# Side-chain recognition between a minibinder and a nucleotidyltransferase domain

The target was a polymerase beta nucleotidyltransferase domain-containing protein from Thermodesulfovibrio, and the sequence used may represent a single domain of it. The binder was a helical miniprotein of 85 residues.

Target sequence: MKELIEKEKILSKIRDILIKYGNSIKFAYLFGSVAKGHSDEYSDIDIGIYFAENLSDEVKNSVRFEIMDTLEPYKVDICYLDSDDIDPEIFLEATDGIPIIINDEETLYDARIKYVHLFEELKSLA

Starting binder sequence: MSEEEKEFKEALKRLILSNSEAFIEFLASVRELAEENEQLKKFINMSPEEMVKFLVKNLSSSTSEELKSFAKAILERMRELGVVQ

The site lay mainly on helices toward the target's C-terminus. It offered nonpolar surface through L92, L108, Y109, I113, V116 and F119, interspersed with polar and charged residues such as D96, E105, E106, R112, H117 and E120. The starting binder met this surface with its first two helices.

Each round made one replacement in the running best, which at the outset was the starting design. All structures and outcomes described here were computed, and none was measured in an assay.

## Round 1: R31→K

In helix 2 of the binder, R31 formed a salt bridge with target E120. Its replacement by lysine, a shorter side chain of the same charge, was predicted to be tolerated, with no clear gain or loss, and the running best stayed as it was.

K31 had no persistent contact with the target. This suggested that the direct salt bridge was dispensable, at least while the position remained positively charged.

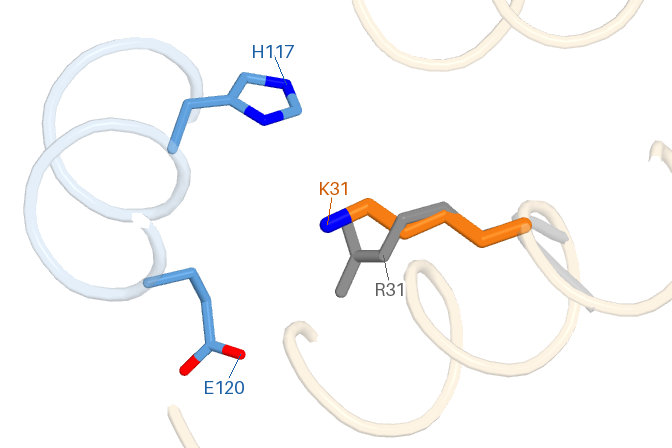
R31→K beside target H117 and E120, with the old side chain in gray, the new one in orange and target residues in blue. The close-ups each come from a single predicted structure, whose polar contacts are dashed; the discussion ignores those that don't recur across predictions.

## Round 2: F23→R

The ring of binder F23, also in helix 2, rested against target I113 and V116. Arginine in its place was predicted to destabilize the complex severely and was not retained.

The variant could not be placed on the target with confidence. The likely difficulty was that a charged group had replaced a ring facing aliphatic side chains, which offer nothing to compensate for the water a charge loses on burial.

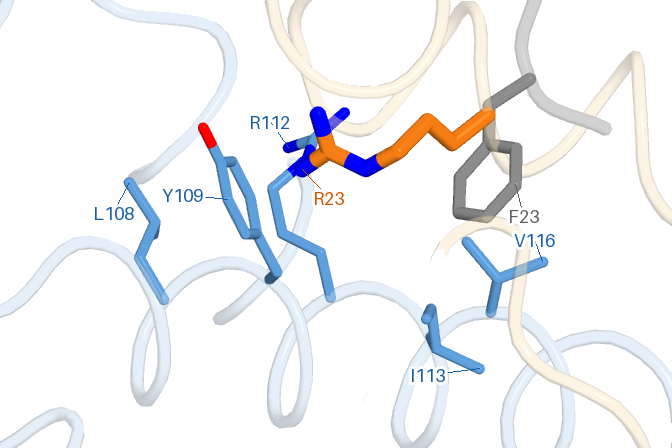
F23→R, with the variant laid onto the earlier design's pose, among target L108, Y109, R112, I113 and V116.

## Round 3: Q39→K

Binder Q39 sat in helix 3 and had no lasting contact with the target. Exchanging its neutral amide for the positive charge of lysine was predicted to boost binding, and the variant became the running best.

K39 did not engage the target either. Elsewhere, binder L17 gained a backbone hydrogen bond to target R112, and binder P48 came to lie against target H117. The effect was presumably indirect, perhaps through overall charge or a small shift in the helices, but the contacts did not reveal how it arose.

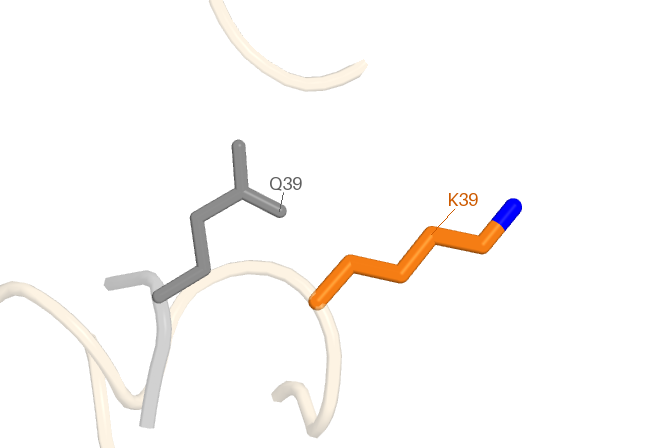
Q39→K, with the old binder laid onto the new pose and no target residue close enough to be drawn.

## Round 4: L17→I

From helix 1, binder L17 nestled against target E105, L108 and Y109 and made its backbone hydrogen bond to R112. A change to the isomer isoleucine was predicted to diminish binding sharply, so leucine stayed.

I17 touched target L108, Y109 and R112, but lacked the hydrogen bond and the E105 contact. The binder also lost the P48 contact with target H117 and a salt bridge that its K13 had by then formed with target E105, although its S20 gained a hydrogen bond to R112. Isoleucine branches closer to the backbone than leucine, and that shape probably changed how the helix was seated.

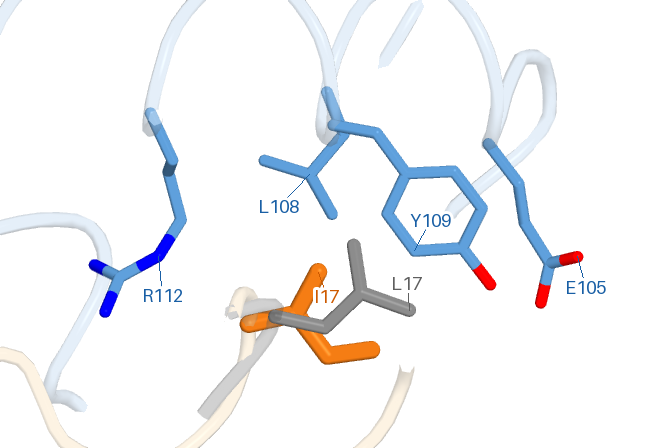
L17→I with target E105, L108, Y109 and R112.

## Round 5: R31→M

Binder R31, still paired with target E120, was next replaced by methionine, which is long and flexible but uncharged. This was predicted to be highly damaging, and the running best kept arginine.

No reliable binding arrangement emerged. Since lysine had been tolerated without a steady salt bridge, the position seemed to need positive charge, or at least polarity, more than that particular pairing.

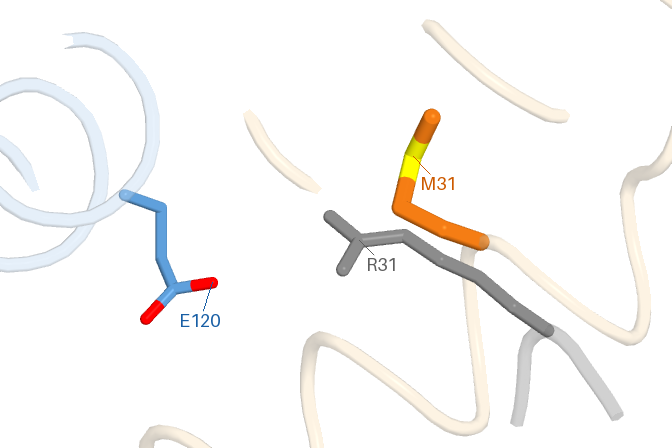
R31→M with target E120.

## Round 6: L27→F

L27, in the binder's helix 2, only grazed target V116 and E120. With the larger, rigid phenylalanine there, the complex was predicted to be greatly destabilized, and the replacement was dropped.

F27 found no stable partner on the target, and the backbone hydrogen bond between binder L17 and target R112 disappeared. The ring may have fitted poorly among its neighbors and disturbed the interface from a distance.

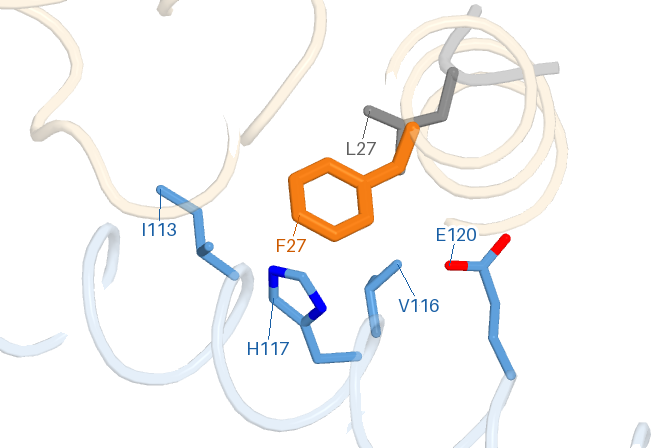
L27→F near target I113, V116, H117 and E120.

## Round 7: S18→R

At the end of helix 1, binder S18 made only glancing contact with target D96 and R112 in the running best. Arginine was predicted to be tolerated but to bring no advantage, and it was not carried forward.

R18 brushed the same residues just as lightly. The position probably left room for a long side chain to point into solvent, where its size and charge mattered little.

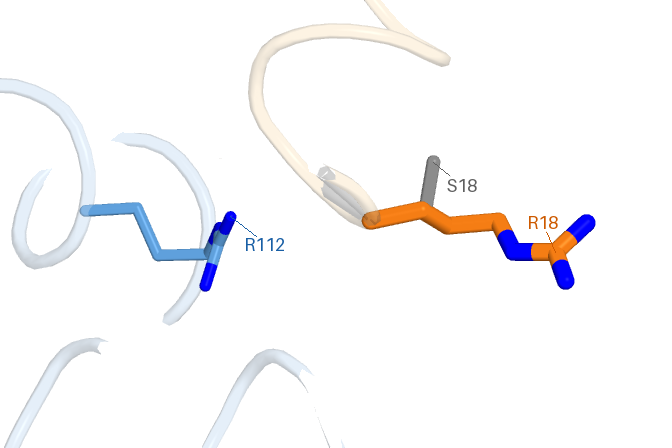
S18→R beside target R112.

## Round 8: E49→D

Binder E49, in helix 4, lay just within reach of target I113. Aspartate kept the charge while shortening the side chain by one methylene group. The replacement was predicted to diminish binding markedly and was set aside.

D49 had no consistent target contact, and neighboring P48 lost its hold on target H117. Binder R31 now hydrogen-bonded to H117, while binder L27 settled against target V116. The shorter reach of aspartate, or its weaker tendency to form a helix, may have drawn helix 4 away from the target.

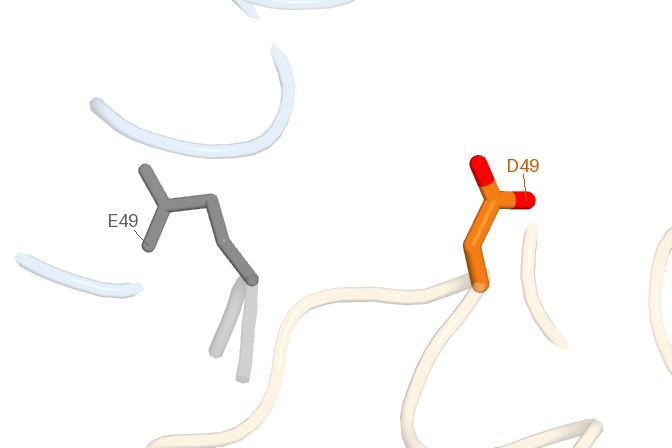
E49→D, with the old binder laid onto the new pose and no target residue near enough to be shown.

## Round 9: I16→D

In helix 1, binder I16 lay against target Y109 and I113 and formed a backbone hydrogen bond with R112. Introducing the small, acidic aspartate was predicted to destabilize the complex profoundly, leaving the running best unchanged.

The variant had no dependable position on the target. Aspartate presumably removed hydrophobic packing while placing a charge against a largely nonpolar surface.

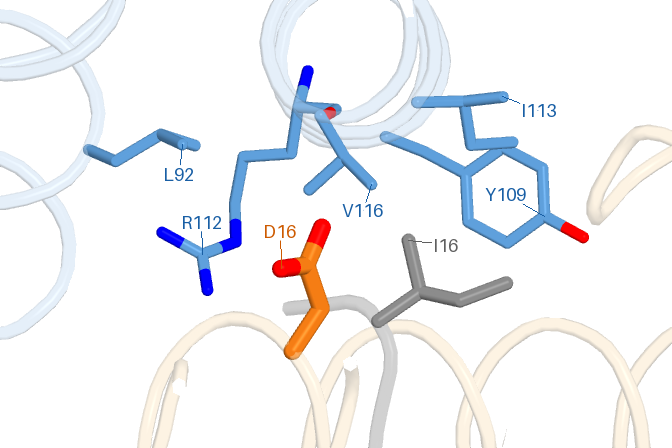
I16→D, with the variant laid onto the earlier design's pose, among target L92, Y109, R112, I113 and V116.

## Round 10: I16→F

The same binder isoleucine, in contact with target Y109, I113 and R112, was then exchanged for the aromatic phenylalanine. The change was predicted to be very damaging, and I16 was retained.

Again the binding geometry was uncertain. Taken with the aspartate result, this implied that nonpolar character alone was insufficient, and that the space beside target Y109 and I113 called for something close to isoleucine in size and shape.

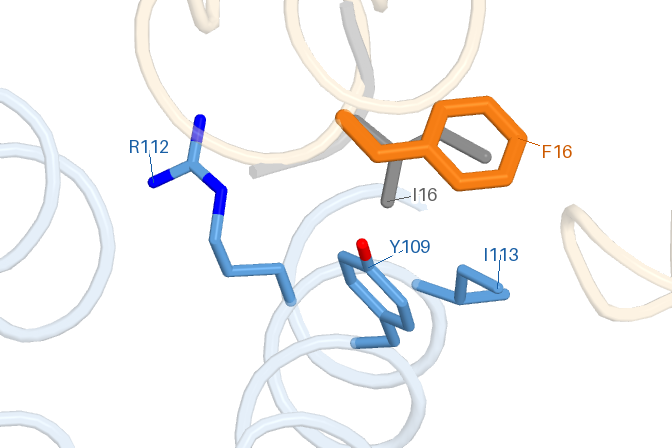
I16→F with target Y109, R112 and I113.

## Round 11: N19→Y

Binder N19 occupied the loop between helices 1 and 2, where it skimmed target D96 and R112. Tyrosine at this position was predicted to diminish binding drastically and was discarded.

There was no trustworthy placement from which to read new contacts. Asparagine often supports tight turns, so a bulky ring might have distorted the link between these helices, although direct crowding of the target was also possible.

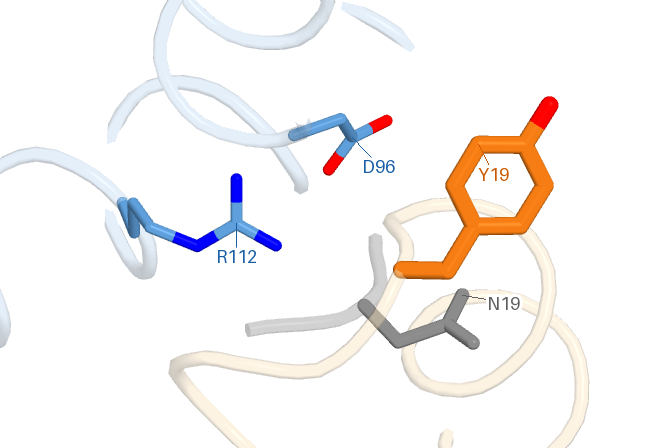
N19→Y near target D96 and R112.

## Round 12: K13→R

K13, in the binder's helix 1, formed a salt bridge with target E105 and leaned on Y109. Replacing it with arginine was predicted to stabilize the complex. This variant, which also carried Q39→K, became the running best.

R13 preserved those interactions and added a salt bridge to target E106. Its longer reach and broad guanidinium group probably allowed it to span the adjacent carboxylates more readily than lysine's compact amino group could.

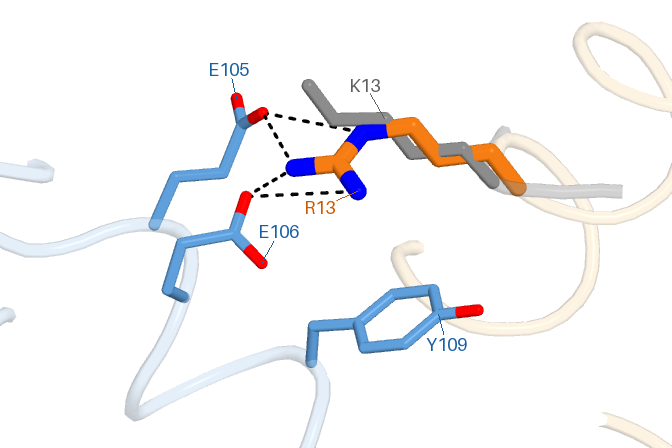
K13→R with target E105, E106 and Y109.

## Round 13: S18→T

Binder S18, still at the fringe of target D96 and R112, gained a methyl group by becoming threonine. Predicted binding was essentially unchanged, so serine remained.

T18 made the same faint contacts. With arginine and threonine both tolerated, the side chain here appeared to contribute little to recognition.

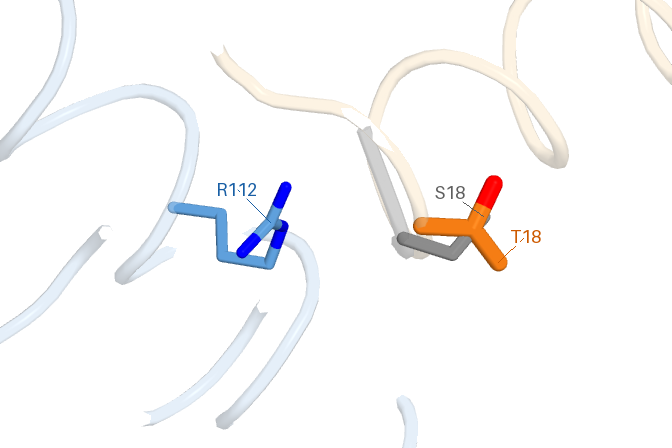
S18→T beside target R112.

## Round 14: I74→V

I74 belonged to helix 5 of the binder and had no regular contact with the target. Trimming it to valine was predicted to be neutral, and the running best did not change.

V74 likewise stayed out of the interface. The binder's fold apparently absorbed the loss of one carbon without consequence for its binding face.

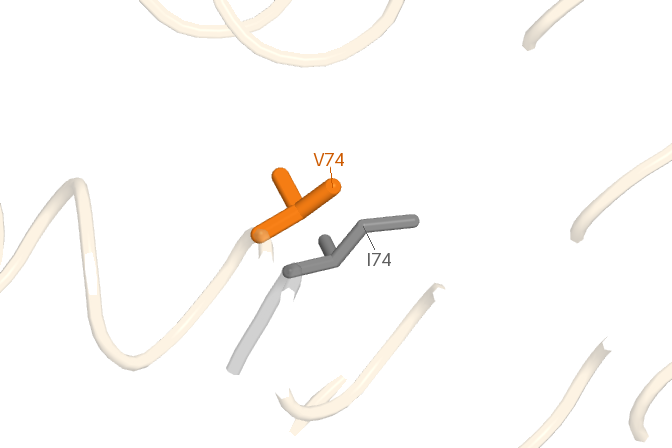
I74→V, with no target residue close enough to be drawn.

## Round 15: L40→A

Binder L40, in helix 3, had no sustained contact with the target. Cutting it back to alanine was predicted to destabilize the complex substantially, and leucine was kept.

A40 also lacked a target partner, so the contacts did not explain the result. One possibility was that leucine filled space within the binder and helped hold its binding helices in place.

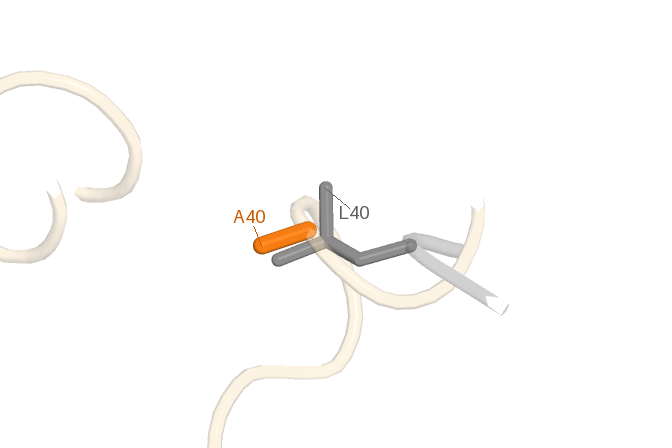
L40→A, with no target residue near enough to appear.

## Round 16: S47→P

In the loop leading into helix 4, binder S47 lightly touched target H117. Proline, whose ring restricts the backbone, was predicted to be tolerated without clear benefit and was not adopted.

P47 made fuller contact with H117. That added packing may have been too small to matter, or may have been offset by the loss of serine's ability to cap a helix.

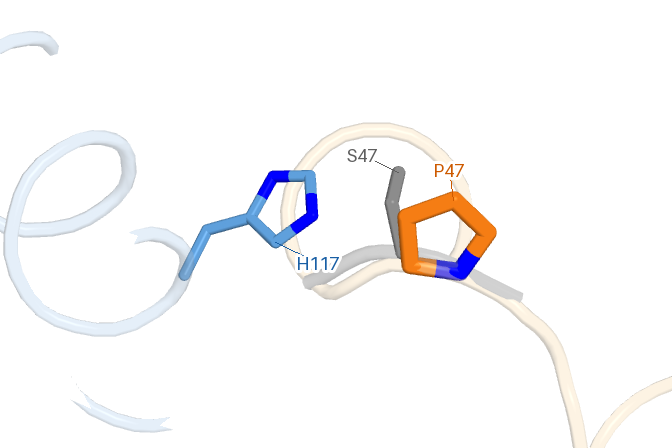
S47→P beside target H117.

## The resulting design

The overall best design came from round 12. It carried Q39→K and K13→R, and was predicted to bind far better than the starting design.

Final binder sequence: MSEEEKEFKEALRRLILSNSEAFIEFLASVRELAEENEKLKKFINMSPEEMVKFLVKNLSSSTSEELKSFAKAILERMRELGVVQ

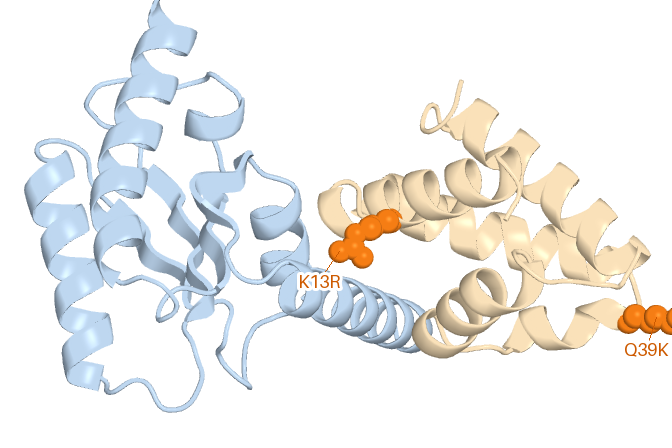
The whole final complex, with the target in pale blue, the binder in pale orange and the side chains from K13→R and Q39→K as orange spheres.

## What the target asked of a binder

In the confidently modelled final interface, binder I16 and L17 covered target L108, Y109 and I113 and made backbone hydrogen bonds to R112. Binder F23 and I24 continued the nonpolar surface across target I113, V116 and F119. The predictions favored closely fitted hydrophobic side chains here: isoleucine at 16, leucine at 17 and phenylalanine at 23.

Around this center they favored complementary polar groups, with arginine at binder position 13 for target E105 and E106, and either arginine or lysine at 31, near target E120. Binder S20, which was never varied, hydrogen-bonded to target D96 and touched L92. From helix 4, binder P48, E49 and V52 together covered target I113 and H117, with glutamate preferred to aspartate at 49. Away from the interface, lysine was favored over glutamine at 39, while the replacements tried at 18, 47 and 74 made little difference.

The predictions argued against an acid at 16, arginine at 23, aromatic bulk at 16, 19 or 27, branching near the backbone at 17, loss of the charge at 31 and shortening at 40 or 49. They favored preserving the shape of the nonpolar center and matching the target's acidic residues with positive side chains at its rim.